An aspartate interrupts a largely hydrophobic stretch of helix on the target, an IS4 family transposase from Streptomycetaceae, and an arginine follows directly after it. The binder designed against this protein is an antibody Fv made of VH and VL chains. All structures and outcomes are computed rather than measured, with the effect of each mutation inferred from how a predictive model rates the interface.

Target sequence: MRPRTPYPSDLSDARWELIRPTLETWRRDRAGIRRPTHDLRVLMDAILYVDRTGIPWRYLPHDFPPWQSVYGYFAHWQTDGVLDRLTGLLGSREPSHGPSHSKR

Starting design: VH: EVQLVQSGAEVKKPGDSLKISCKGSGYTFDDSRIGWVRQKPGKGLEWMGIIYPETSVARYSPSSLGQVSISVDKSISTAYLQWSSLKASDTAMYYCARAYELGIFPLLNQVLDYWGQGTLVTVSS VL: QSVLTQPPSVSAAPGQKVTISCSGSNSNIGFYRVSWYQQLPETAPKLLIYENNKRPSGIPDRFSGSKSGTSATLGITGLQTGDEADYYCGTADMSIELGVFGTGTKVTVL

In silico complex, binder last:
């Protein structure tokens, strides 16, 4: 009926387009997964919501997929190295630096 | 430059209340989580909890839950660790540290990249 | 509570190599990335390794990290007297949804 109101943590369209191929390839390569019941972008938005707000998984707002499903995708994506690849596509603010202890 | 400056050493008695502070500077305070780590004399590092400044949501280790309170005041870029009634077993060095955010998945990276100098709390009868 | 197991101590002569193991489980090391911290005497800990094997700027390449299964390893080559410190592994743990540290390893330079 009415689309879910965006959260500040939601992916922009630009950031979604950068990661979409990786997630869609992962889905196609997982032969043992039955037809997905949830939109991959919505699942990612849910993970980002938990990540940014610090809530326990089970407190995930009900306008997202069930928290058990969201956590299941998170665990699979981590195990399969998908989240590391997404960080490489989007996440390194300064890839040549990383954390530093030295004051220059 | 990123700095976390903690309040000074404390000498207390069992039953006293205490609130120690950790002020962050050199970065956008609200963009990073702050963790609290305890080190009892002669012992290793122990996570106490972490706070998300944007939401003020705190998460506690099982040993810290119900024992201590973690809070923030974003207007002065300061995190707090607070006891209502100290015990002798609370004698320890307490560190605050900034959680490094690499990429979009901080849940994967509980990495503490900048540490405060520590606050020694001594509780003796 | 969940803890990552490290040997209490390791030692070697200057110029030699030491390795420090960190043993966990599927709920922590098997699932999340590993970091390592150096705590020199009377100082706050310092991040040494993050994301299993990456070094922050300013950390020399004689420090290395690796992870396999539910275990992680810190390697220190070219051991120097300034490396005498306590070393801790750290990661997240899914069962408590928070970080955990290893038991700590004292490195002694002979």
């Amino acid at each position: 009926m009415r689309p879910r109101t965006p959260y500040p943590s939601d992916l922009s369209d630009a950031r979604w387009e950068l990661i979409r191929p990786t997630l869609e390839t992962w889905r196609r390569d997982r032969a043992g997964i039955r037809r997905p019941t949830h939109d991959l972008r919505v699942l990612m938005d849910a993970i980002l919501y938990v990540d940014r707000t610090g809530i326990p998984w089970r407190y995930l707002p009900h306008d997202f997929p069930p928290w058990q499903s969201v956590y299941g995708y998170f665990a699979h994506w981590q195990t399969d190295g998908v989240l590391d690849r997404l960080t490489g596509l989007l996440g390194s603010r300064e890839p040549s630096h990383g954390p530093s202890h030295s004051k220059r | 430059e990123v700095q976390l400056v903690q309040s000074g050493a404390e000498v207390k008695k069992p039953g006293d209340s205490l609130k120690i502070s950790c002020k962050g500077s050199g970065y956008t305070f609200d963009d990073s989580r702050i963790g609290w780590v305890r080190q009892k004399p002669g012992k290793g590092l122990e996570w106490m909890g972490i706070i998300y400044p944007e939401t003020s949501v705190a998460r506690y280790s099982p040993s810290s839950l119900g024992q201590v309170s973690i809070s923030v005041d974003k207007s002065i870029s300061t995190a707090y660790l607070q006891w209502s009634s100290l015990k002798a077993s609370d004698t320890a060095m307490y560190y605050c540290a900034r959680a490094y955010e690499l990429g979009i998945f901080p849940l994967l990276n509980q990495v503490l990249d900048y540490w405060g100098q520590g606050t020694l709390v001594t509780v003796s009868s | 509570q969940s803890v990552l197991t490290q040997p209490p101590s390791v030692s070697a002569a200057p110029g030699q190599k030491v390795t420090i193991s960190c043993s966990g489980s599927n709920s922590n090391i098997g699932f999340y990335r590993v970091s390592w911290y150096q705590q020199l005497p009377e100082t706050a800990p310092k991040l040494l390794i993050y994301e299993n094997n990456k070094r922050p700027s300013g950390i020399p390449d004689r420090f290395s990290g690796s992870k396999s299964g539910t275990s992680a390893t810190l390697g220190i080559t070219g051991l120097q007297t300034g490396d005498e410190a306590d070393y801790y592994c750290g990661t997240a743990d899914m069962s408590i949804e928070l970080g955990v540290f290893g038991t700590g390893t004292k490195v002694t330079v002979l």

Residues are numbered sequentially along each chain, not by an antibody numbering scheme. Each variant is built on and compared with the reference, the best design up to that point. The first reference is the starting design, which the model cannot place on the target with confidence.

## Variant 1: VH F105R+L107V

Two hydrophobic residues of CDR-H3 change together, VH Phe105 to a charged arginine and VH Leu107 to a smaller valine. Neither has reliable contacts in the reference. The pair is predicted to leave binding about the same and is not kept. In the variant, VH Arg105 forms a salt bridge with target Asp84, while VH Val107 only grazes target Asp51 and Gly54. That charge pairing apparently falls short of improving the interface as a whole.

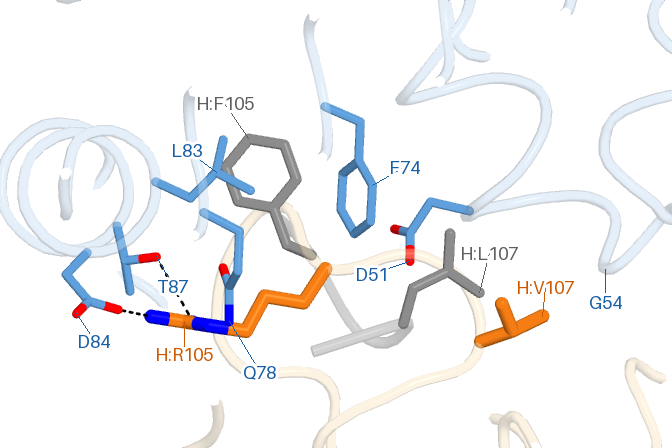
VH F105R+L107V near target Asp51, Gly54 and Asp84, with old side chains in gray, new ones in orange and target residues in blue. These views use one predicted model apiece and draw its polar contacts as dashes; the description keeps to bonds found in a majority of the models.

## Variant 2: VH I104Y

VH Ile104, a CDR-H3 residue with no established partner, becomes a larger, aromatic tyrosine. No appreciable change in binding is expected, and isoleucine stays. The placement of the Fv remains uncertain, so the result says little about which side chain fits here.

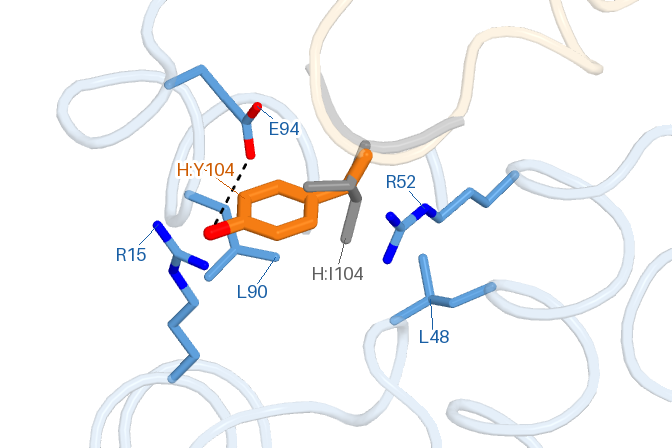
VH I104Y, shown with target Leu48, Arg52, Leu90 and Glu94.

## Variant 3: VL R33E

This mutation reverses the charge of VL Arg33 in CDR-L1, whose contacts are undefined. It is computed to be unfavorable and is discarded. The variant has no dependable binding mode either. A preference for positive charge at this position is plausible, but no contact demonstrates it.

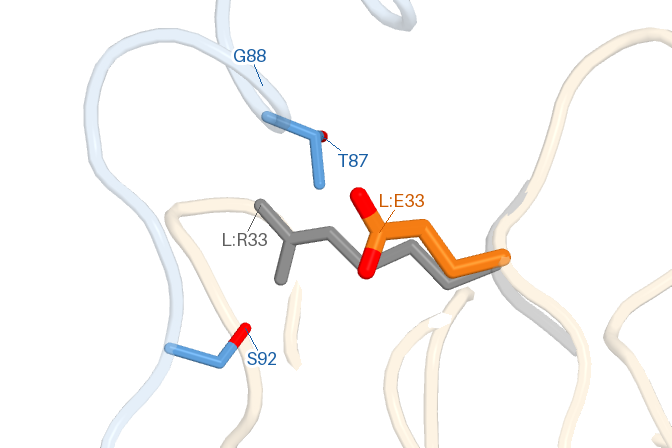
VL R33E with target Thr87, Gly88 and Ser92, the old binder superposed on the new pose.

## Variant 4: VL Y50M

A flexible methionine replaces VL Tyr50, a framework residue just before CDR-L2 that cannot be assigned a partner. The effect on predicted binding is negligible, and the reference stands. With the complex still unresolved, the loss of the ring and its hydroxyl cannot be tied to any interaction.

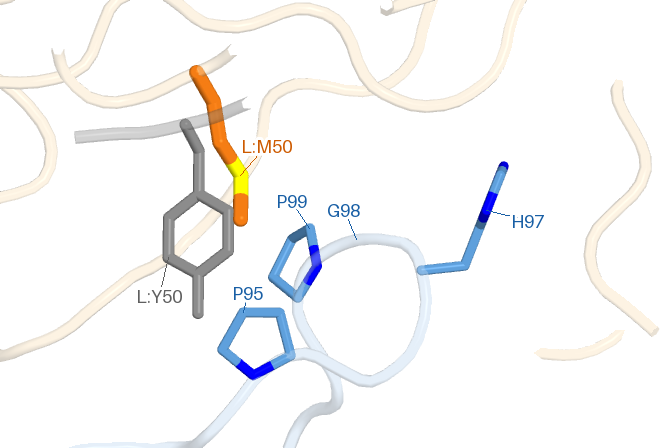
VL Y50M beside target Pro95, His97, Gly98 and Pro99.

## Variant 5: VH R59I+L107P

VH Arg59 in CDR-H2 becomes isoleucine, and VH Leu107 in CDR-H3 becomes proline. What either original residue touches is uncertain. Together the mutations are expected to hurt binding, and both are dropped. No credible contacts emerge to explain this. One mutation removes a charge and the other removes a backbone NH and restricts the loop, so either could be responsible.

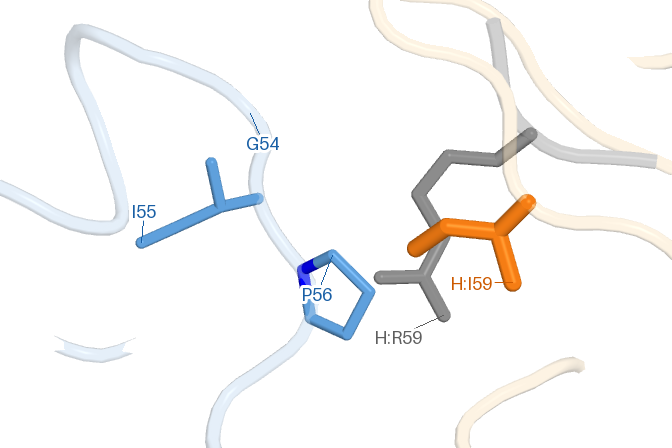
VH R59I with target Gly54, Ile55 and Pro56.

## Variant 6: VH L102S+VL R33F

A small, polar serine replaces VH Leu102 in CDR-H3, and phenylalanine replaces VL Arg33, both in a reference without a settled orientation. The combination is predicted to diminish binding and is set aside. Its own orientation is also unsettled. As in variant 3, removal of the positive charge at VL position 33 accompanies a decline, although here the serine may contribute.

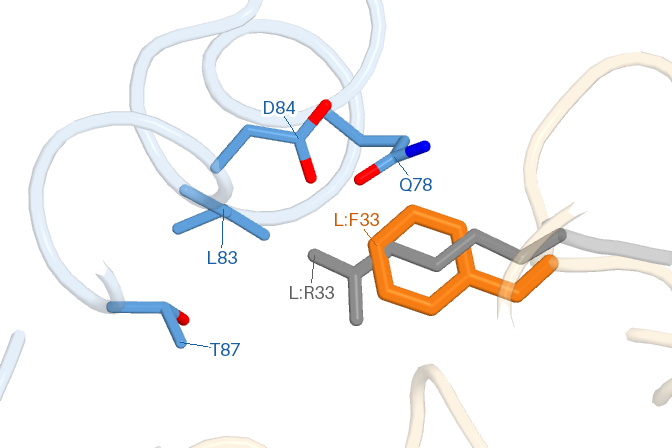
VL R33F with target Gln78, Leu83, Asp84 and Thr87.

## Variant 7: VH Y114F+VL Y50A

VH Tyr114, at the end of CDR-H3, loses its hydroxyl, and VL Tyr50 is cut back to alanine. Neither tyrosine has a defined contact. Computed binding is essentially unchanged, so both tyrosines remain. The variant is not reliably docked, and tolerance in that setting is weak evidence that a residue is dispensable.

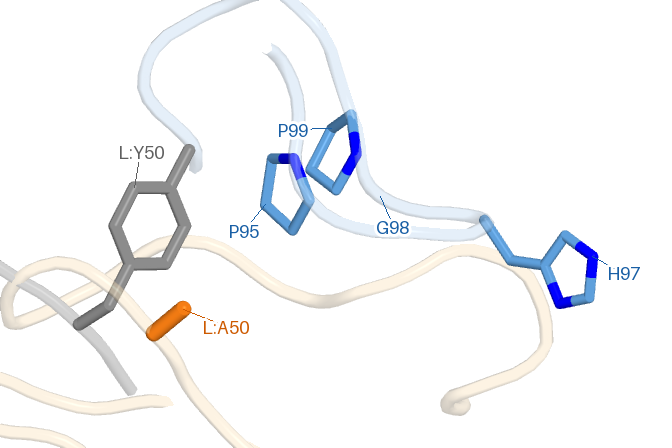
VL Y50A next to target Pro95, His97, Gly98 and Pro99.

## Variant 8: VH R59W+VL S57R

VH Arg59 becomes a bulky tryptophan, while VL Ser57 in CDR-L2 becomes arginine. The reference offers no trustworthy contacts for either. This pair is computed to be unfavorable and is not carried forward. The modelled complex is too uncertain to show why. Both variants lacking VH Arg59 fare worse, which suggests that the arginine is useful, but neither changes it alone.

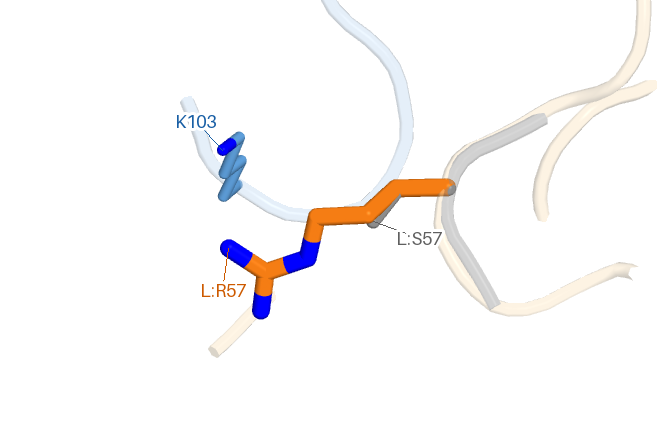
VL S57R with target Lys103, the old binder superposed on the new pose.

## Variant 9: VH F105Y

Tyrosine adds a hydroxyl to the ring of VH Phe105, which has no assigned contacts. The mutation is expected neither to help nor to hurt, and phenylalanine is retained. The Fv still lacks a well-defined position, leaving open whether the target can accommodate a polar tip on this ring.

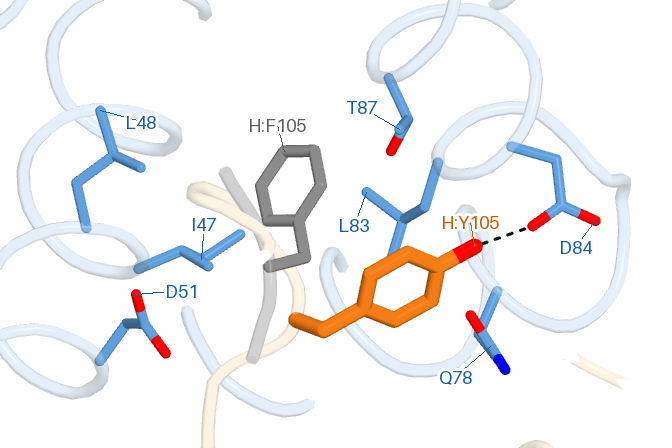
VH F105Y among target Ile47, Leu48, Asp51, Leu83 and Asp84.

## Variant 10: VH V57H

VH Val57 in CDR-H2, also without a known partner, becomes a larger and more polar histidine. Predicted binding stays roughly level, and the reference is unchanged. The histidine makes no contact that can be interpreted with confidence.

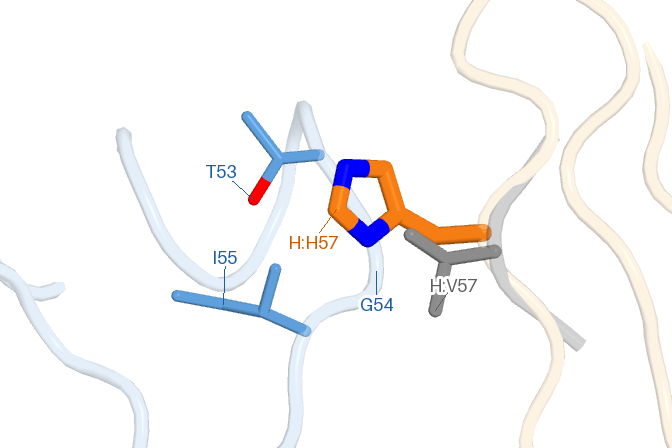
VH V57H alongside target Thr53, Gly54 and Ile55.

## Variant 11: VH P106R

Arginine replaces VH Pro106, which lies between Phe105 and Leu107 in CDR-H3 and has no defined contacts. The mutation is predicted to boost binding greatly, and this variant becomes the reference.

The Fv now has an interpretable position on the target. VH Arg106 rests against target Asp51 and hydrogen-bonds to it through the binder's backbone. Proline has no backbone NH to donate and restricts the shape of a loop, so its removal probably lets CDR-H3 present its main chain to the aspartate. The role of the new charge is less clear: the arginine forms no salt bridge and lies close to target Arg52, which could repel it. The gain may therefore owe more to losing proline than to gaining arginine, though no other replacement is tested.

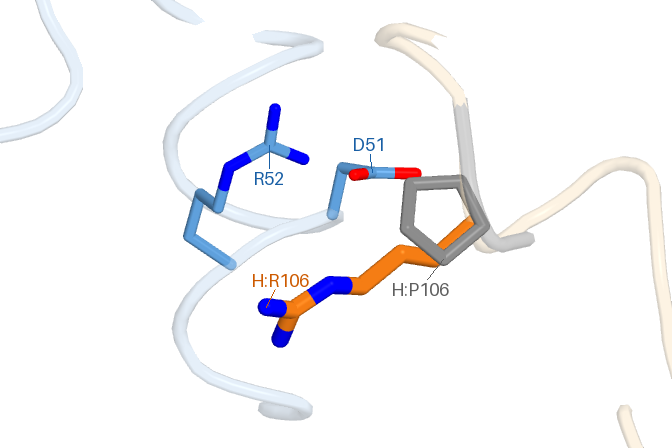
VH P106R with target Asp51 and Arg52.

## Variant 12: VH L107I

VH Leu107 packs against target Asp51, Trp57 and Phe74, and its backbone also hydrogen-bonds to Asp51. Exchanging it for its isomer isoleucine is computed to be neutral, so leucine stays. VH Ile107 keeps the same packing partners and the hydrogen bond. The aromatic patch seems to accept either branching pattern, and the main-chain interaction is available to both residues.

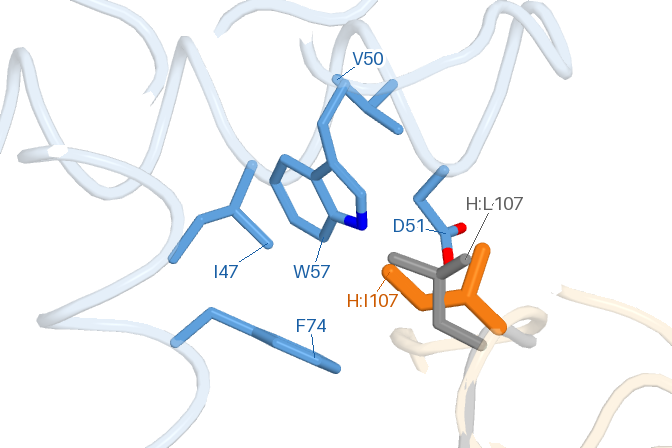
VH L107I with target Val50, Asp51, Trp57 and Phe74.

## Variant 13: VL R33K+M94R

VL Arg33, which forms a salt bridge with target Asp84, becomes lysine. VL Met94 in CDR-L3, which only brushes target Tyr71, becomes arginine. The pair is expected to help binding, and both mutations enter the reference.

VL Lys33 preserves the salt bridge, and VL Arg94 hydrogen-bonds to target Tyr71. The Fv also shifts on the target, bringing VL Ser57 against target Ser100. Turning a marginal contact into a hydrogen bond is a plausible source of the gain, but the lysine and the shift may contribute, and neither mutation is tested alone. The pairing with Asp84 also offers a likely reason for the declines in variants 3 and 6, since neither glutamate nor phenylalanine can supply the positive charge.

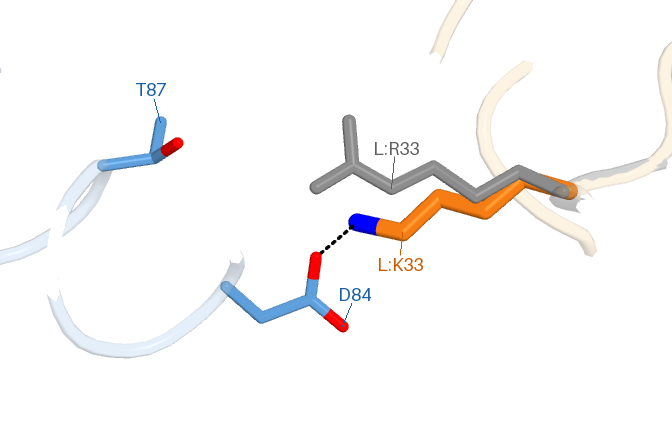
VL R33K with target Asp84 and Thr87.

## Variant 14: VH L102G

VH Leu102 makes no persistent contact with the target, and glycine removes its side chain entirely. The change is predicted to boost binding and is carried forward. VH Gly102 forms a main-chain to main-chain hydrogen bond with target Arg93, in the loop that follows the helices of the site. Glycine probably allows a closer approach or a backbone conformation that is difficult for leucine. The serine in variant 6 does not show whether small size is enough, because it comes with another mutation and in an earlier background.

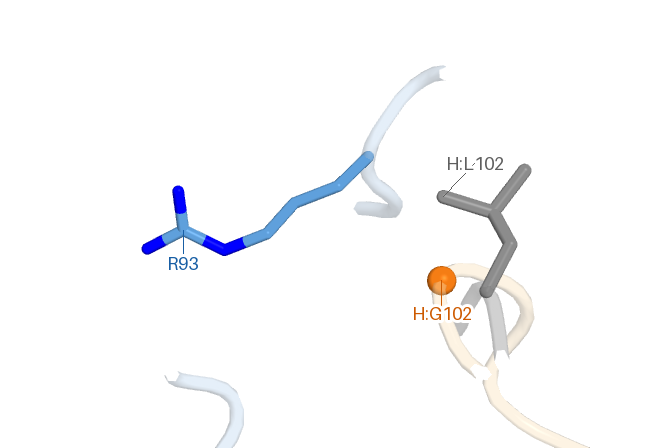
VH L102G with target Arg93.

## Variant 15: VH F105S

VH Phe105 sits in a hydrophobic pocket formed by target Met44, Ile47, Leu48, Leu83 and Leu86. Replacing it with serine is computed to be strongly unfavorable, and the reference is kept.

VH Ser105 hydrogen-bonds to target Asp51 but no longer fills the pocket. Neighboring VH Ile104 picks up contacts with target Met44, Leu83 and Leu86 and loses its backbone hydrogen bond to target Arg52. The loop appears to rearrange to cover the vacancy, and the new polar contact does not make up for the lost ring. The neutral results at this position in variants 1 and 9 probably reflect their background, in which VH Pro106 is still present and the ring has no established fit to lose.

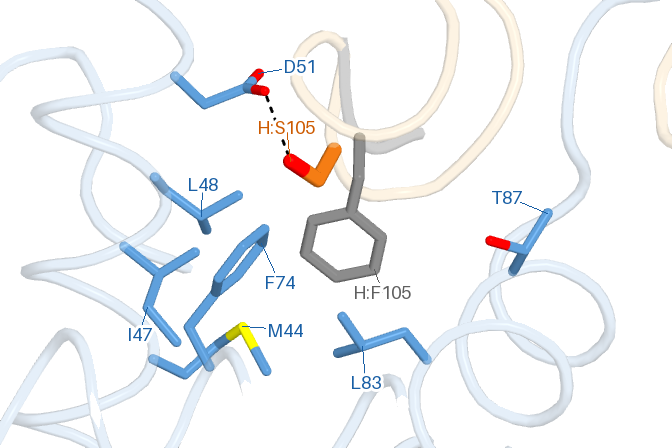
VH F105S with target Met44, Ile47, Leu48, Asp51 and Leu83.

## Variant 16: VH G26L

VH Gly26 in CDR-H1 has no lasting contact with the target and becomes leucine. Binding is predicted to be largely unaffected, and glycine stays. VH Leu26 likewise makes no stable contact, so the added hydrophobic surface presumably has nothing to pack against.

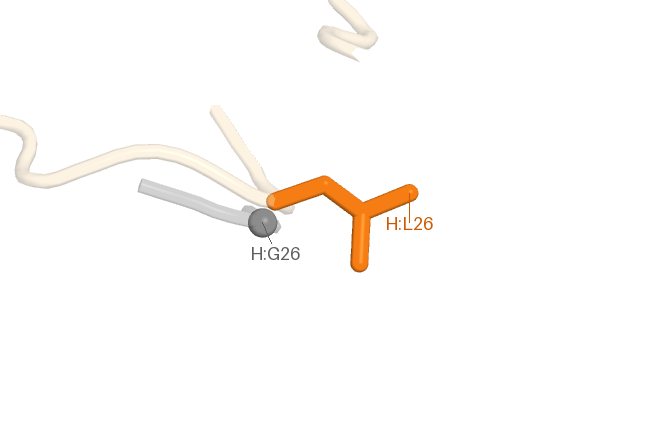
VH G26L, with no target residue close enough to be drawn.

## The final design and what the target favors

The best design is variant 14, which carries VH L102G+P106R and VL R33K+M94R. It is predicted to bind far better than the starting design, and its interface is modelled with confidence.

Final design: VH: EVQLVQSGAEVKKPGDSLKISCKGSGYTFDDSRIGWVRQKPGKGLEWMGIIYPETSVARYSPSSLGQVSISVDKSISTAYLQWSSLKASDTAMYYCARAYEGGIFRLLNQVLDYWGQGTLVTVSS VL: QSVLTQPPSVSAAPGQKVTISCSGSNSNIGFYKVSWYQQLPETAPKLLIYENNKRPSGIPDRFSGSKSGTSATLGITGLQTGDEADYYCGTADRSIELGVFGTGTKVTVL

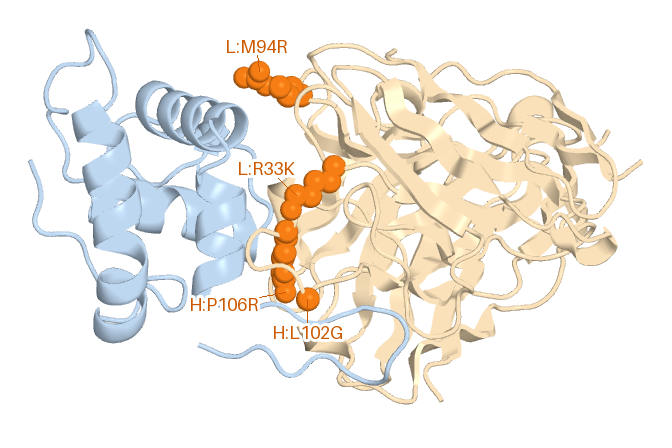
The whole final complex, with the target in pale blue, the binder in pale orange and side chains that differ from the start as orange spheres.

The predictions favor a CDR-H3 that offers both main chain and hydrophobic side chains. The backbones of VH Arg106 and Leu107 bond to target Asp51, that of VH Ile104 to target Arg52, and that of VH Gly102 to target Arg93. Arginine is preferred over proline at VH position 106, and glycine over leucine at 102. VH position 105 calls for a large hydrophobic side chain, here phenylalanine, in the pocket between target Met44 and Leu86 and their neighbors. Leucine or isoleucine at VH position 107 covers target Trp57 and Phe74, and VH Leu108 extends the packing to target Gln78 and Leu83.

Around this core, the predictions favor a positive residue at VL position 33 opposite target Asp84 and, less certainly, arginine at VL position 94 to reach target Tyr71. Other contacts are supported mainly by the final model. VH Tyr52, Thr55, Val57 and Arg59 line target residues 52 to 56, and VL Phe31 lies against target Phe74, Ala75 and Gln78. VH Tyr100, Asp113 and Tyr114 join VL Leu47 and Tyr50 around the target loop from Arg93 to Ser96.

The changes to avoid, according to the predictions, are proline at VH position 106, a small polar residue at VH position 105 and an acidic residue at VL position 33. Replacing VH Arg59 or putting proline at VH position 107 also warrants caution, though that evidence comes only from paired mutations.